# Shaping a nanobody against a replication initiator domain

A tryptophan set in a loop is the landmark of this binding site, with a tyrosine, a valine and several charged residues around it. The target is the Replication initiator A N-terminal domain-containing protein from Clostridia, possibly just one domain of it. Nothing here is measured in a lab: both structures and outcomes are computed.

Target sequence: MKTNYFYGTQAEQFSFIRIPKELVVGEAFSSLSIQAKILYGMLLDRMGMSYKNKWMDEENKVYIVYSLDEIQSDMNVSKHKAVDCLAELEDVGLIVKKKRGKGLPNQIYVKNFAKTQVASASV

Starting nanobody: QVQLQESGGGLVEAGGSLRLSCLGSGLTSSIDAMGWFRQAPGKEREFVASITVSSGGTNYADSVKGRFTISRDNAKNTVYLQMSSLKPEDTAVYYCAGLLYSGRPVWGQGTQVTVSS

A model of the two together, with the target as the first chain:
Amino acid sequence: MKTNYFYGTQAEQFSFIRIPKELVVGEAFSSLSIQAKILYGMLLDRMGMSYKNKWMDEENKVYIVYSLDEIQSDMNVSKHKAVDCLAELEDVGLIVKKKRGKGLPNQIYVKNFAKTQVASASV
Amino acid sequence: QVQLQESGGGLVEAGGSLRLSCLGSGLTSSIDAMGWFRQAPGKEREFVASITVSSGGTNYADSVKGRFTISRDNAKNTVYLQMSSLKPEDTAVYYCAGLLYSGRPVWGQGTQVTVSS
């Protein structure tokens, strides 16, 4: 691979995966592996790919689909690691998986943890 | 690889009806859901209707409930949007969309629907 310096007036445009800062620096999520934190950012990005065009279930809940094969490919991790990262996120309540059987991929509901901020402020 | 092609758009009077079709080709067995989205000039693209391939379950935007019906013909790999009681507010480019098992969307090129008063 060949790399170059940034020059003068060059504007660099990267694609970014955005990970909520509280997920990284907050004590509430210190038990999550770095890979699980990255996966959460990738799940948010998929919600953003549905972004203003959200897929919804029959109760109007926004969901995504993200297969284990695609997670392995996107993150360059083993199947075992992809499964573990999803389990970590589910254990702390950051996702809910809806199993459908028959080899269909799970529907994944990404949970908003910002509501904890409002509840904490009521002390 | 999946391709989607819309057809059936056009000009129609208010209160009229129109049927949109979306033909899927390529690796269509990888599609988990199909649906319709629309975009009016200067507005964001919005959800209209969807159908889950495995269950046949449907969902509709509140603005079209009771007026639009989504259906699917498995034998033809085709999804339809039957639009009735059309209003000028329904004027938009209508896009067929597919949600792949990978979770990635696929989009058609769009078909114009214009509802005149």

Residues are numbered sequentially along each chain, without an antibody numbering scheme. At the start, the target's Trp55 is surrounded by the binder's Ala33, Phe37, Ser50, Ala97 and Leu99, drawn from the framework and all three binding loops (CDRs). The binder's CDR3 also reaches the target's helical Arg46, Glu70 and Asp74. Each variant is made from the best design so far and compared with it.

## 1. What does Tyr101Ile do in CDR3?

This change is predicted to diminish binding. The binder's Tyr101 rests against the target's Leu104 and Pro105, whereas the isoleucine variant has no reliable docked position. A flat ring probably covers this loop better than a branched side chain. Tyrosine stays.

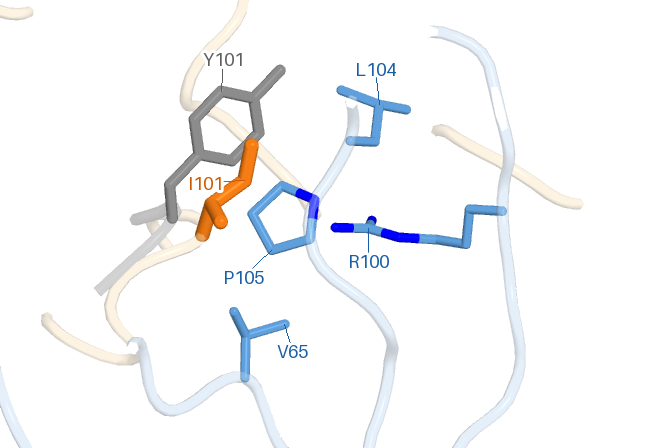
Tyr101Ile near the target's Leu104 and Pro105, with the old side chain gray, the new one orange and target residues blue. Dashes in these pictures mark polar contacts in a single prediction; some don't hold up in repeat predictions, and the text doesn't count them.

## 2. How does Asp32Ser fare in CDR1?

Predicted binding diminishes. The binder's Asp32 forms a salt bridge with the target's Arg100, and with serine the complex becomes uncertain. Serine can hydrogen-bond but has no charge to offer arginine, which may explain the loss. Aspartate is kept.

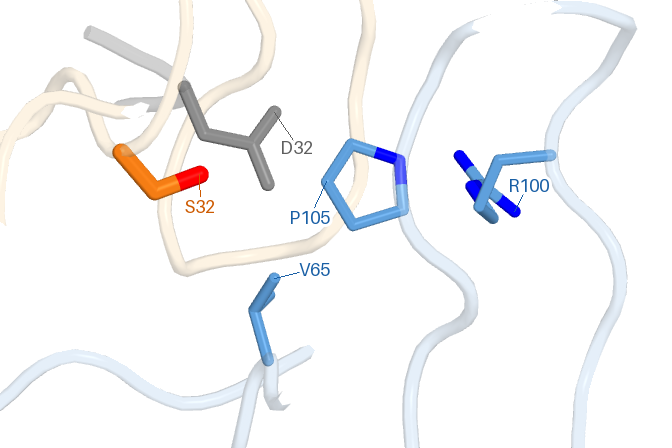
Asp32Ser with the target's Val65, Arg100 and Pro105.

## 3. What follows from Leu99Gly in CDR3?

Glycine is expected to diminish binding. The binder's Leu99 nestles against the target's Trp55 and Tyr63, and without it no dependable arrangement emerges. Removing the side chain likely leaves a gap beside these rings and loosens the loop, so leucine remains.

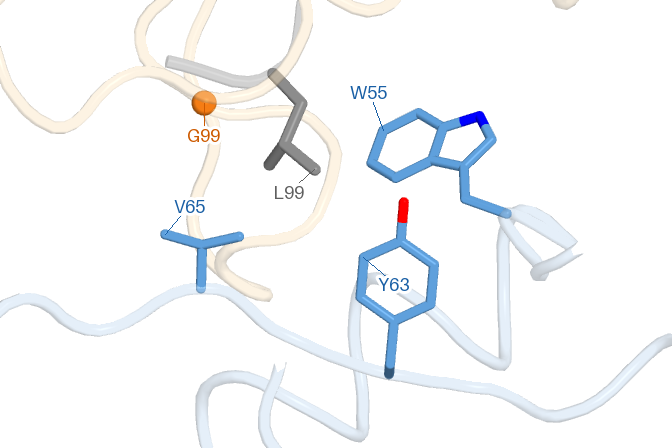
Leu99Gly beside the target's Trp55, Tyr63 and Val65.

## 4. What about Ala33Ser + Asn59Val + Leu99Phe, one in each CDR?

Together they are predicted to diminish binding, and none is kept. The binder's Ala33 and Leu99 both touch the target's Trp55, while its Asn59 hydrogen-bonds to the target's Asn60. The variant cannot be placed with confidence. Added polarity, a lost hydrogen bond or a bulkier ring could each be responsible.

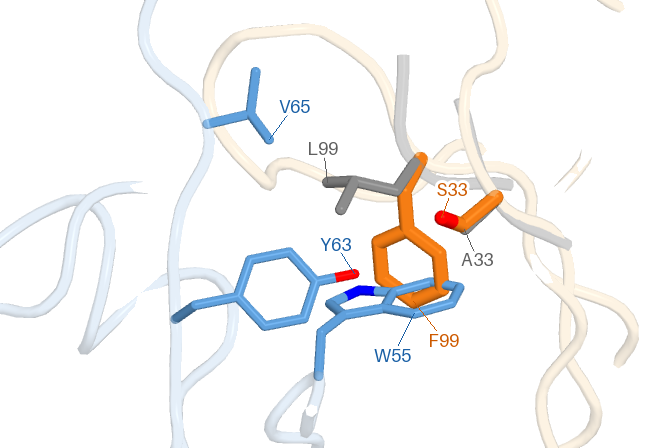
Leu99Phe and Ala33Ser laid onto the earlier design's pose, near the target's Trp55, Tyr63 and Val65.

## 5. Where does Asn59Asp in CDR2 lead?

It diminishes predicted binding and is dropped. The binder's Asn59 hydrogen-bonds to the target's Asn60, but the aspartate variant's placement is unclear. Although similar in shape, aspartate gives up the amide's hydrogen-bond donor and brings negative charge toward the target's Asp57 and Glu58, a plausible source of repulsion.

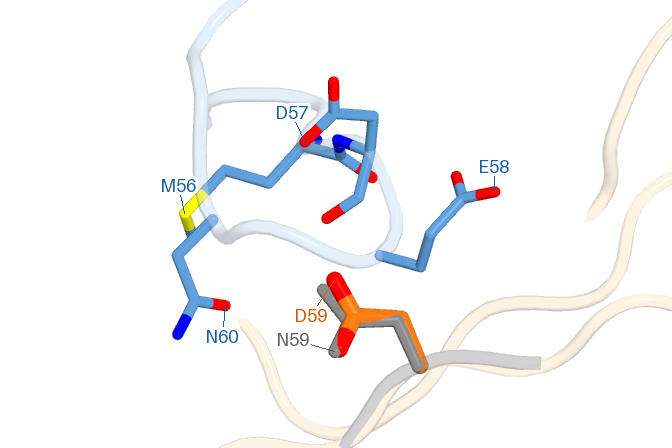
Asn59Asp laid onto the earlier design's pose, by the target's Asp57, Glu58 and Asn60.

## 6. How does CDR1 respond to Asp32Tyr?

Binding is predicted to diminish. Tyrosine cannot reproduce the salt bridge to the target's Arg100, and no trustworthy complex results. Since a small and a large neutral replacement both fall short, charge looks like the useful property, and the binder keeps Asp32.

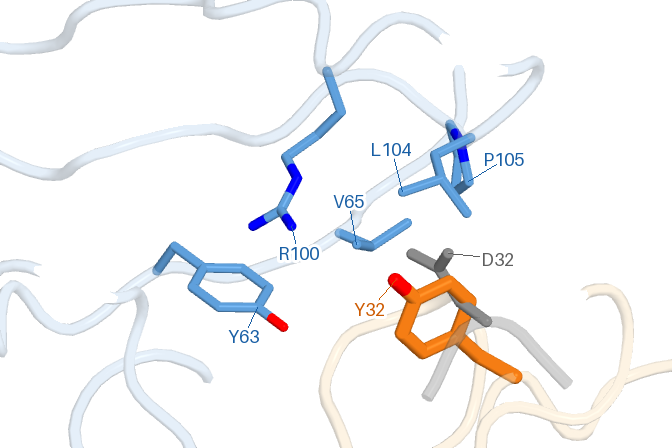
Asp32Tyr among the target's Tyr63, Val65 and Arg100.

## 7. What comes of Ser102Pro in CDR3?

Proline is predicted to diminish binding. The binder's Ser102 lies against the target's Glu70 and hydrogen-bonds through its backbone to the target's Arg46. With proline, the docking is unresolved. Its ring restricts backbone angles and may bend the loop away from these partners, so serine stays.

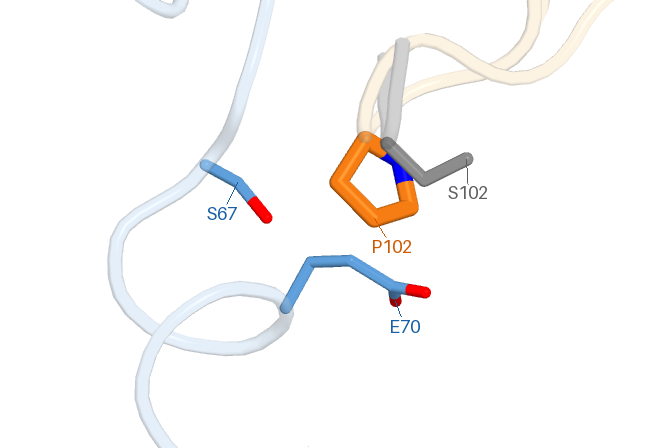
Ser102Pro laid onto the earlier design's pose, near the target's Ser67 and Glu70.

## 8. What is the effect of Gly35Asp in CDR1?

The prediction is diminished binding. The binder's Gly35 only grazes the target's Trp55, and the aspartate variant finds no convincing fit. Glycine may matter for the room it leaves, since a carboxylate here could crowd the tryptophan and be cut off from water. Glycine is retained.

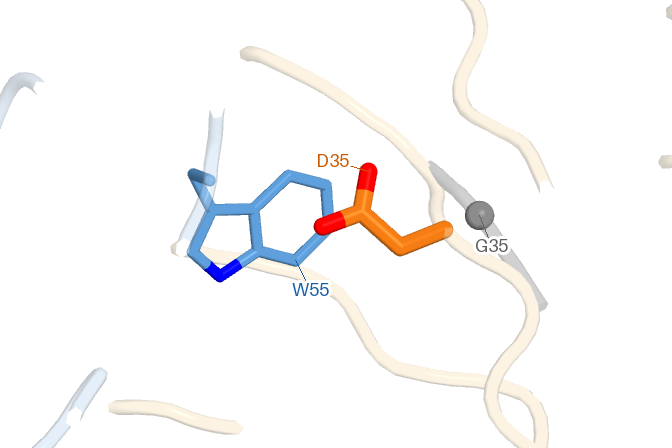
Gly35Asp laid onto the earlier design's pose, next to the target's Trp55.

## 9. What does CDR2 make of Ser50Asn + Thr52Ile + Gly57Ser?

The combination is predicted to boost binding greatly and becomes the best design so far. The binder's Asn50 still touches the target's Trp55, as serine did, and its longer amide adds a hydrogen bond to the target's Lys54 backbone. Where the binder's Thr52 merely brushed the target's Arg100, isoleucine lays a hydrophobic side chain against the target's Tyr63. The binder's Ser57 just skims the target's Glu58, where glycine had no steady partner.

Elsewhere, the binder's Asp32 and Ser54 gain hydrogen bonds to the target's Tyr63 and Arg100, respectively. The binder's Phe47 meets the target's Lys54, while its Phe37 leaves the target's Trp55. No single change can take the credit.

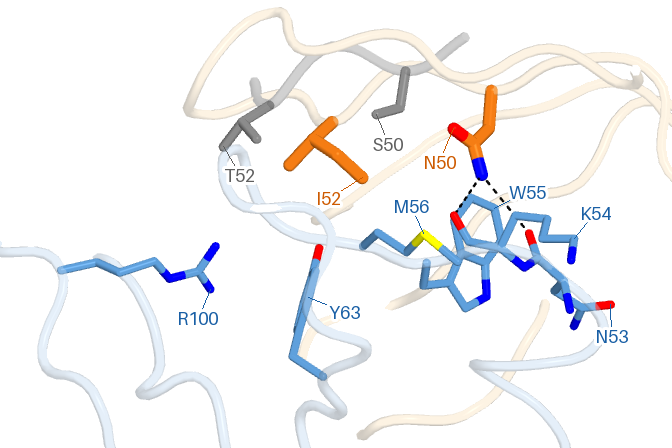
Ser50Asn and Thr52Ile with the target's Lys54, Trp55, Tyr63 and Arg100.

## 10. What happens with Tyr101Phe in CDR3?

Predicted binding is essentially unchanged, so tyrosine stays. Both rings sit on the target's Pro105, and the binder's Phe101 also shows a backbone-to-backbone hydrogen bond with the target's Ser67. Set beside the isoleucine result, this suggests that the ring matters and its hydroxyl is dispensable.

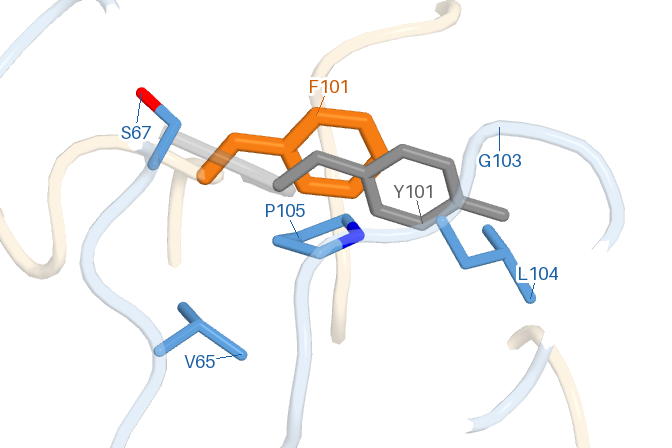
Tyr101Phe near the target's Ser67, Leu104 and Pro105.

## 11. How does Pro105Thr play out in CDR3?

Threonine is predicted to boost binding and is carried forward. The binder's Pro105 has no steady contact, whereas threonine hydrogen-bonds to the target's Asn53 and Trp55. Its hydroxyl and backbone NH, both absent from proline, seem to suit this polar edge of the site. The gain comes despite the binder's Arg104 losing its salt bridge to the target's Asp74.

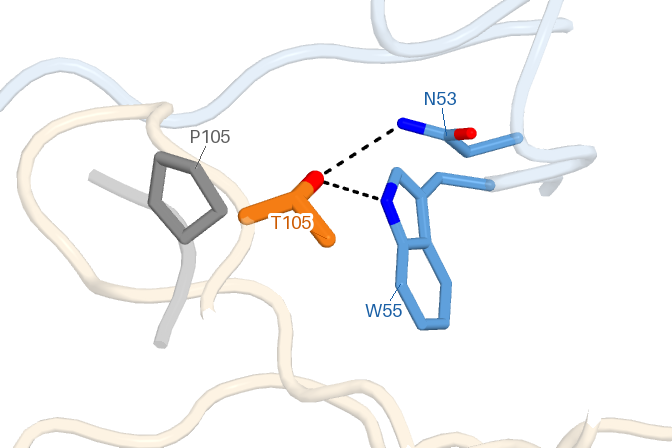
Pro105Thr beside the target's Asn53 and Trp55.

## 12. What results from Asn50Ser + Ile52Tyr + Tyr101Thr, across CDR2 and CDR3?

Predicted binding diminishes sharply, and the set is discarded. Back as serine, the binder's position 50 loses its bond to the target's Lys54 backbone and hardly reaches the target's Trp55. The binder's Tyr52 keeps isoleucine's contacts with the target's Asp57 and Tyr63, adding packing and a hydrogen bond at the target's Met56.

The binder's Thr101 trades the target's Ser67 and Pro105 for its Arg100 and Leu104. The binder's Ser102 and Gly103 also lose their hold on the target's Arg46, Glu70 and Val65. The new contacts apparently cannot offset these losses, though the blame cannot be divided among the changes.

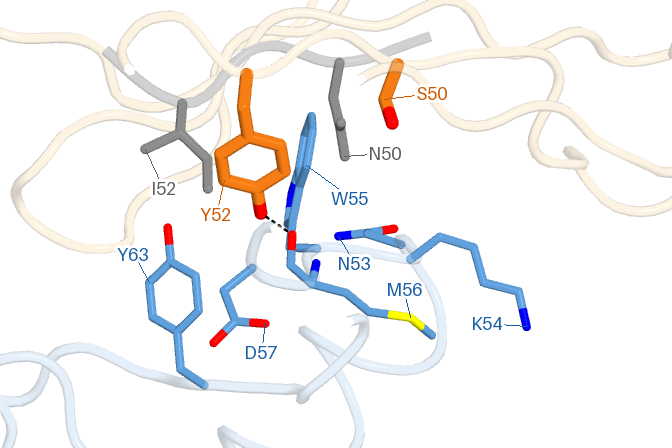
Ile52Tyr and Asn50Ser with the target's Lys54, Trp55, Met56 and Tyr63.

## 13. What does Val53Ile do in CDR2?

A boost in binding is predicted, making this the best design so far. Neither valine nor isoleucine at the binder's position 53 touches the target steadily, so the contacts do not explain the result. The extra carbon might help support the loop, but that is conjecture.

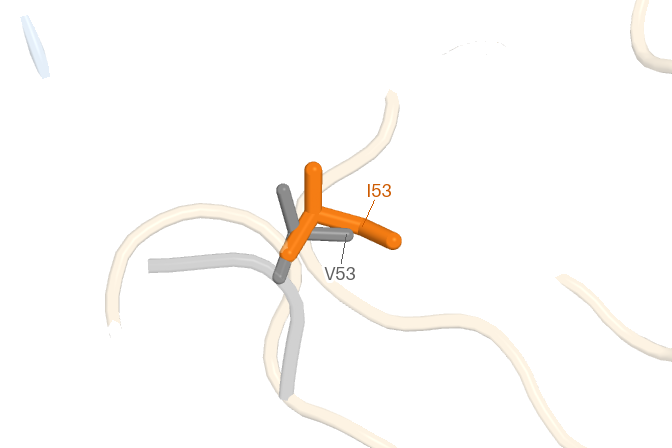
Val53Ile, with no target residue close enough to be drawn.

## 14. How does Met34Leu + Ile52Phe + Leu99His fare across the CDRs?

This set is expected to diminish binding severely and is not kept. Beforehand, the binder's Met34 grazes the target's Trp55, its Ile52 rests on the target's Tyr63, and its Leu99 touches both of these and the target's Val65. Afterward, no credible complex is found. Polar histidine in a hydrophobic cluster is one suspect and crowding by phenylalanine another, but neither is isolated.

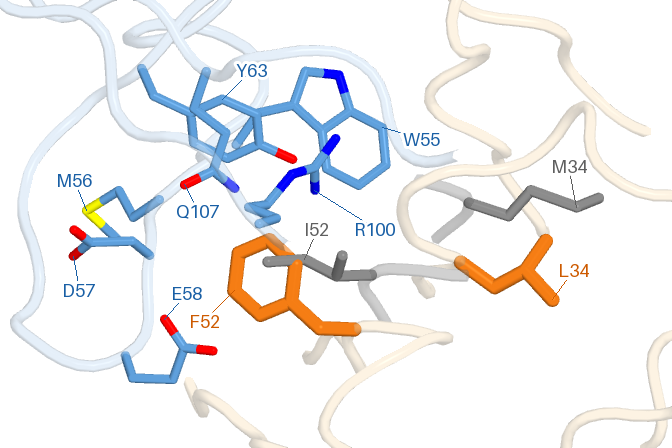
Ile52Phe and Met34Leu near the target's Trp55, Met56 and Tyr63.

## 15. What about Leu99Met in CDR3?

Methionine is predicted to diminish binding. It touches the same target residues as leucine, Trp55, Tyr63 and Val65, so the contacts alone do not account for the drop. Leucine's branched, less flexible shape may fill the space more snugly, and it stays.

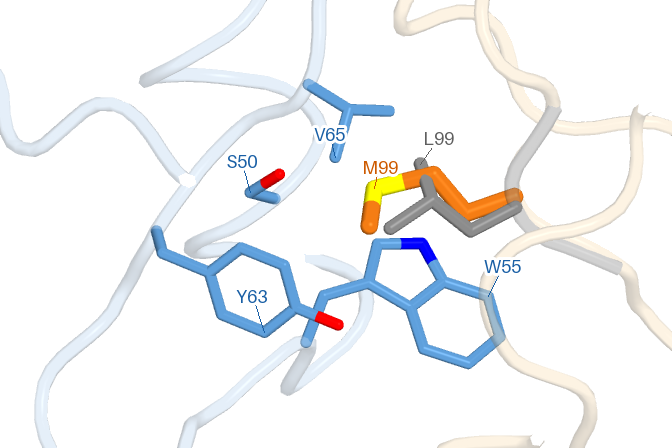
Leu99Met against the target's Trp55, Tyr63 and Val65.

## 16. What follows from Gly103Gln in CDR3?

Binding is predicted to diminish greatly, so glycine remains. The binder's Gly103 pairs backbone to backbone with the target's Val65. Glutamine instead hydrogen-bonds to the target's Ser50 and the backbones of its Arg46 and Val65, and presses on its Arg46 and Ile64.

The binder's Ile52 gains the target's Asp57, and its Arg104 moves away from the like charge of the target's Arg46. However, the binder's Tyr101 and Ser102 lose their backbone bonds to the target's Ser67 and Arg46. Making room for a side chain probably displaces a closely fitted loop.

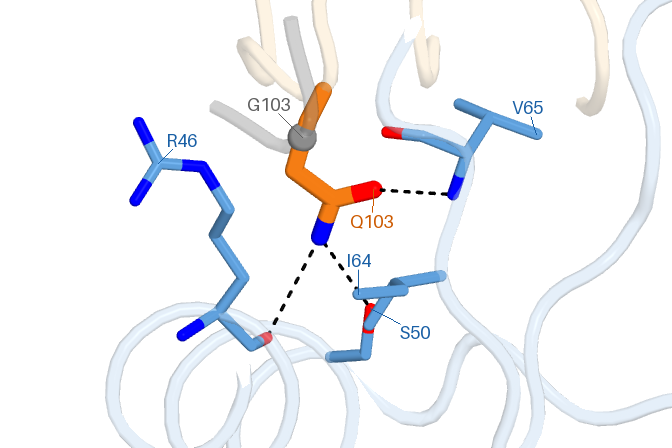
Gly103Gln among the target's Arg46, Ser50, Ile64 and Val65.

## 17. Where does Ser102Tyr in CDR3 lead?

It steeply diminishes predicted binding and is set aside. The binder's Ser102 contacts the target's Arg46 and Glu70, while the tyrosine variant has no clear docked position. Taken with the proline result, this suggests the position needs both a small side chain and an adaptable backbone.

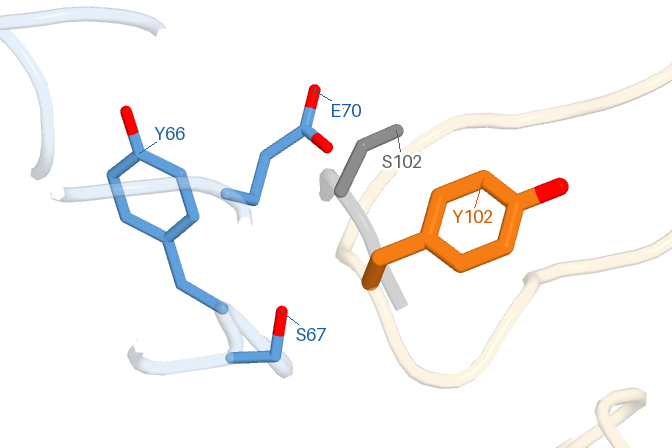
Ser102Tyr near the target's Tyr66, Ser67 and Glu70.

## What this target wants from a binder

The best design overall is variant 13, which carries Ser50Asn + Thr52Ile + Val53Ile + Gly57Ser + Pro105Thr. Its modelled interface is confident, and it is predicted to bind far better than the starting nanobody.

Final sequence: QVQLQESGGGLVEAGGSLRLSCLGSGLTSSIDAMGWFRQAPGKEREFVANIIISSGSTNYADSVKGRFTISRDNAKNTVYLQMSSLKPEDTAVYYCAGLLYSGRTVWGQGTQVTVSS

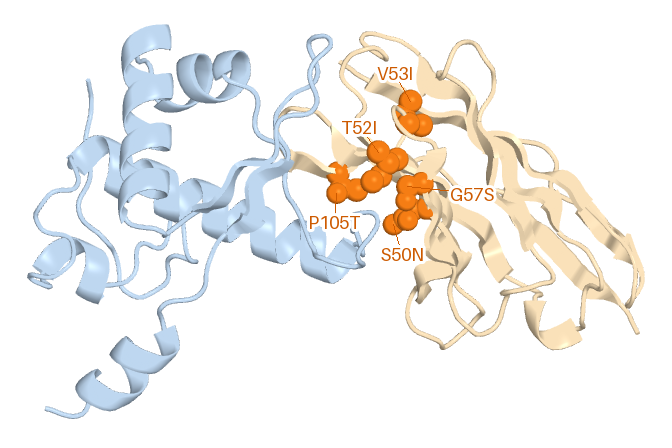
The final complex, with the target pale blue, the binder pale orange and side chains that differ from the start as orange spheres.

The predictions favor close hydrophobic packing around the target's Trp55, Tyr63 and Val65, supplied by the binder's Ala33, Ile52, Ala97 and especially Leu99, with Gly35 leaving room. At the rim they favor polar partners: the binder's Asn50 for the target's Lys54 backbone, its Thr105 for the target's Asn53 and Trp55, and its negatively charged Asp32 for the target's Arg100. The support for Asn50 and Ile52 comes only from combined changes, and the benefit of Ile53 is unexplained.

In CDR3, the predictions favor an aromatic ring at 101 over the target's Pro105, followed by compact Ser102 and Gly103. This stretch makes backbone hydrogen bonds to the target's Ser67, Arg46 and Val65, and the binder's Arg104 again pairs with the target's Asp74 in the final design.

On the binder, the predictions argue against a neutral residue at 32, aspartate at 35 or 59, replacing Leu99, proline at 102, and bulk at 102 or 103. Extra contacts are not expected to help when they cost CDR3 its backbone hydrogen bonds.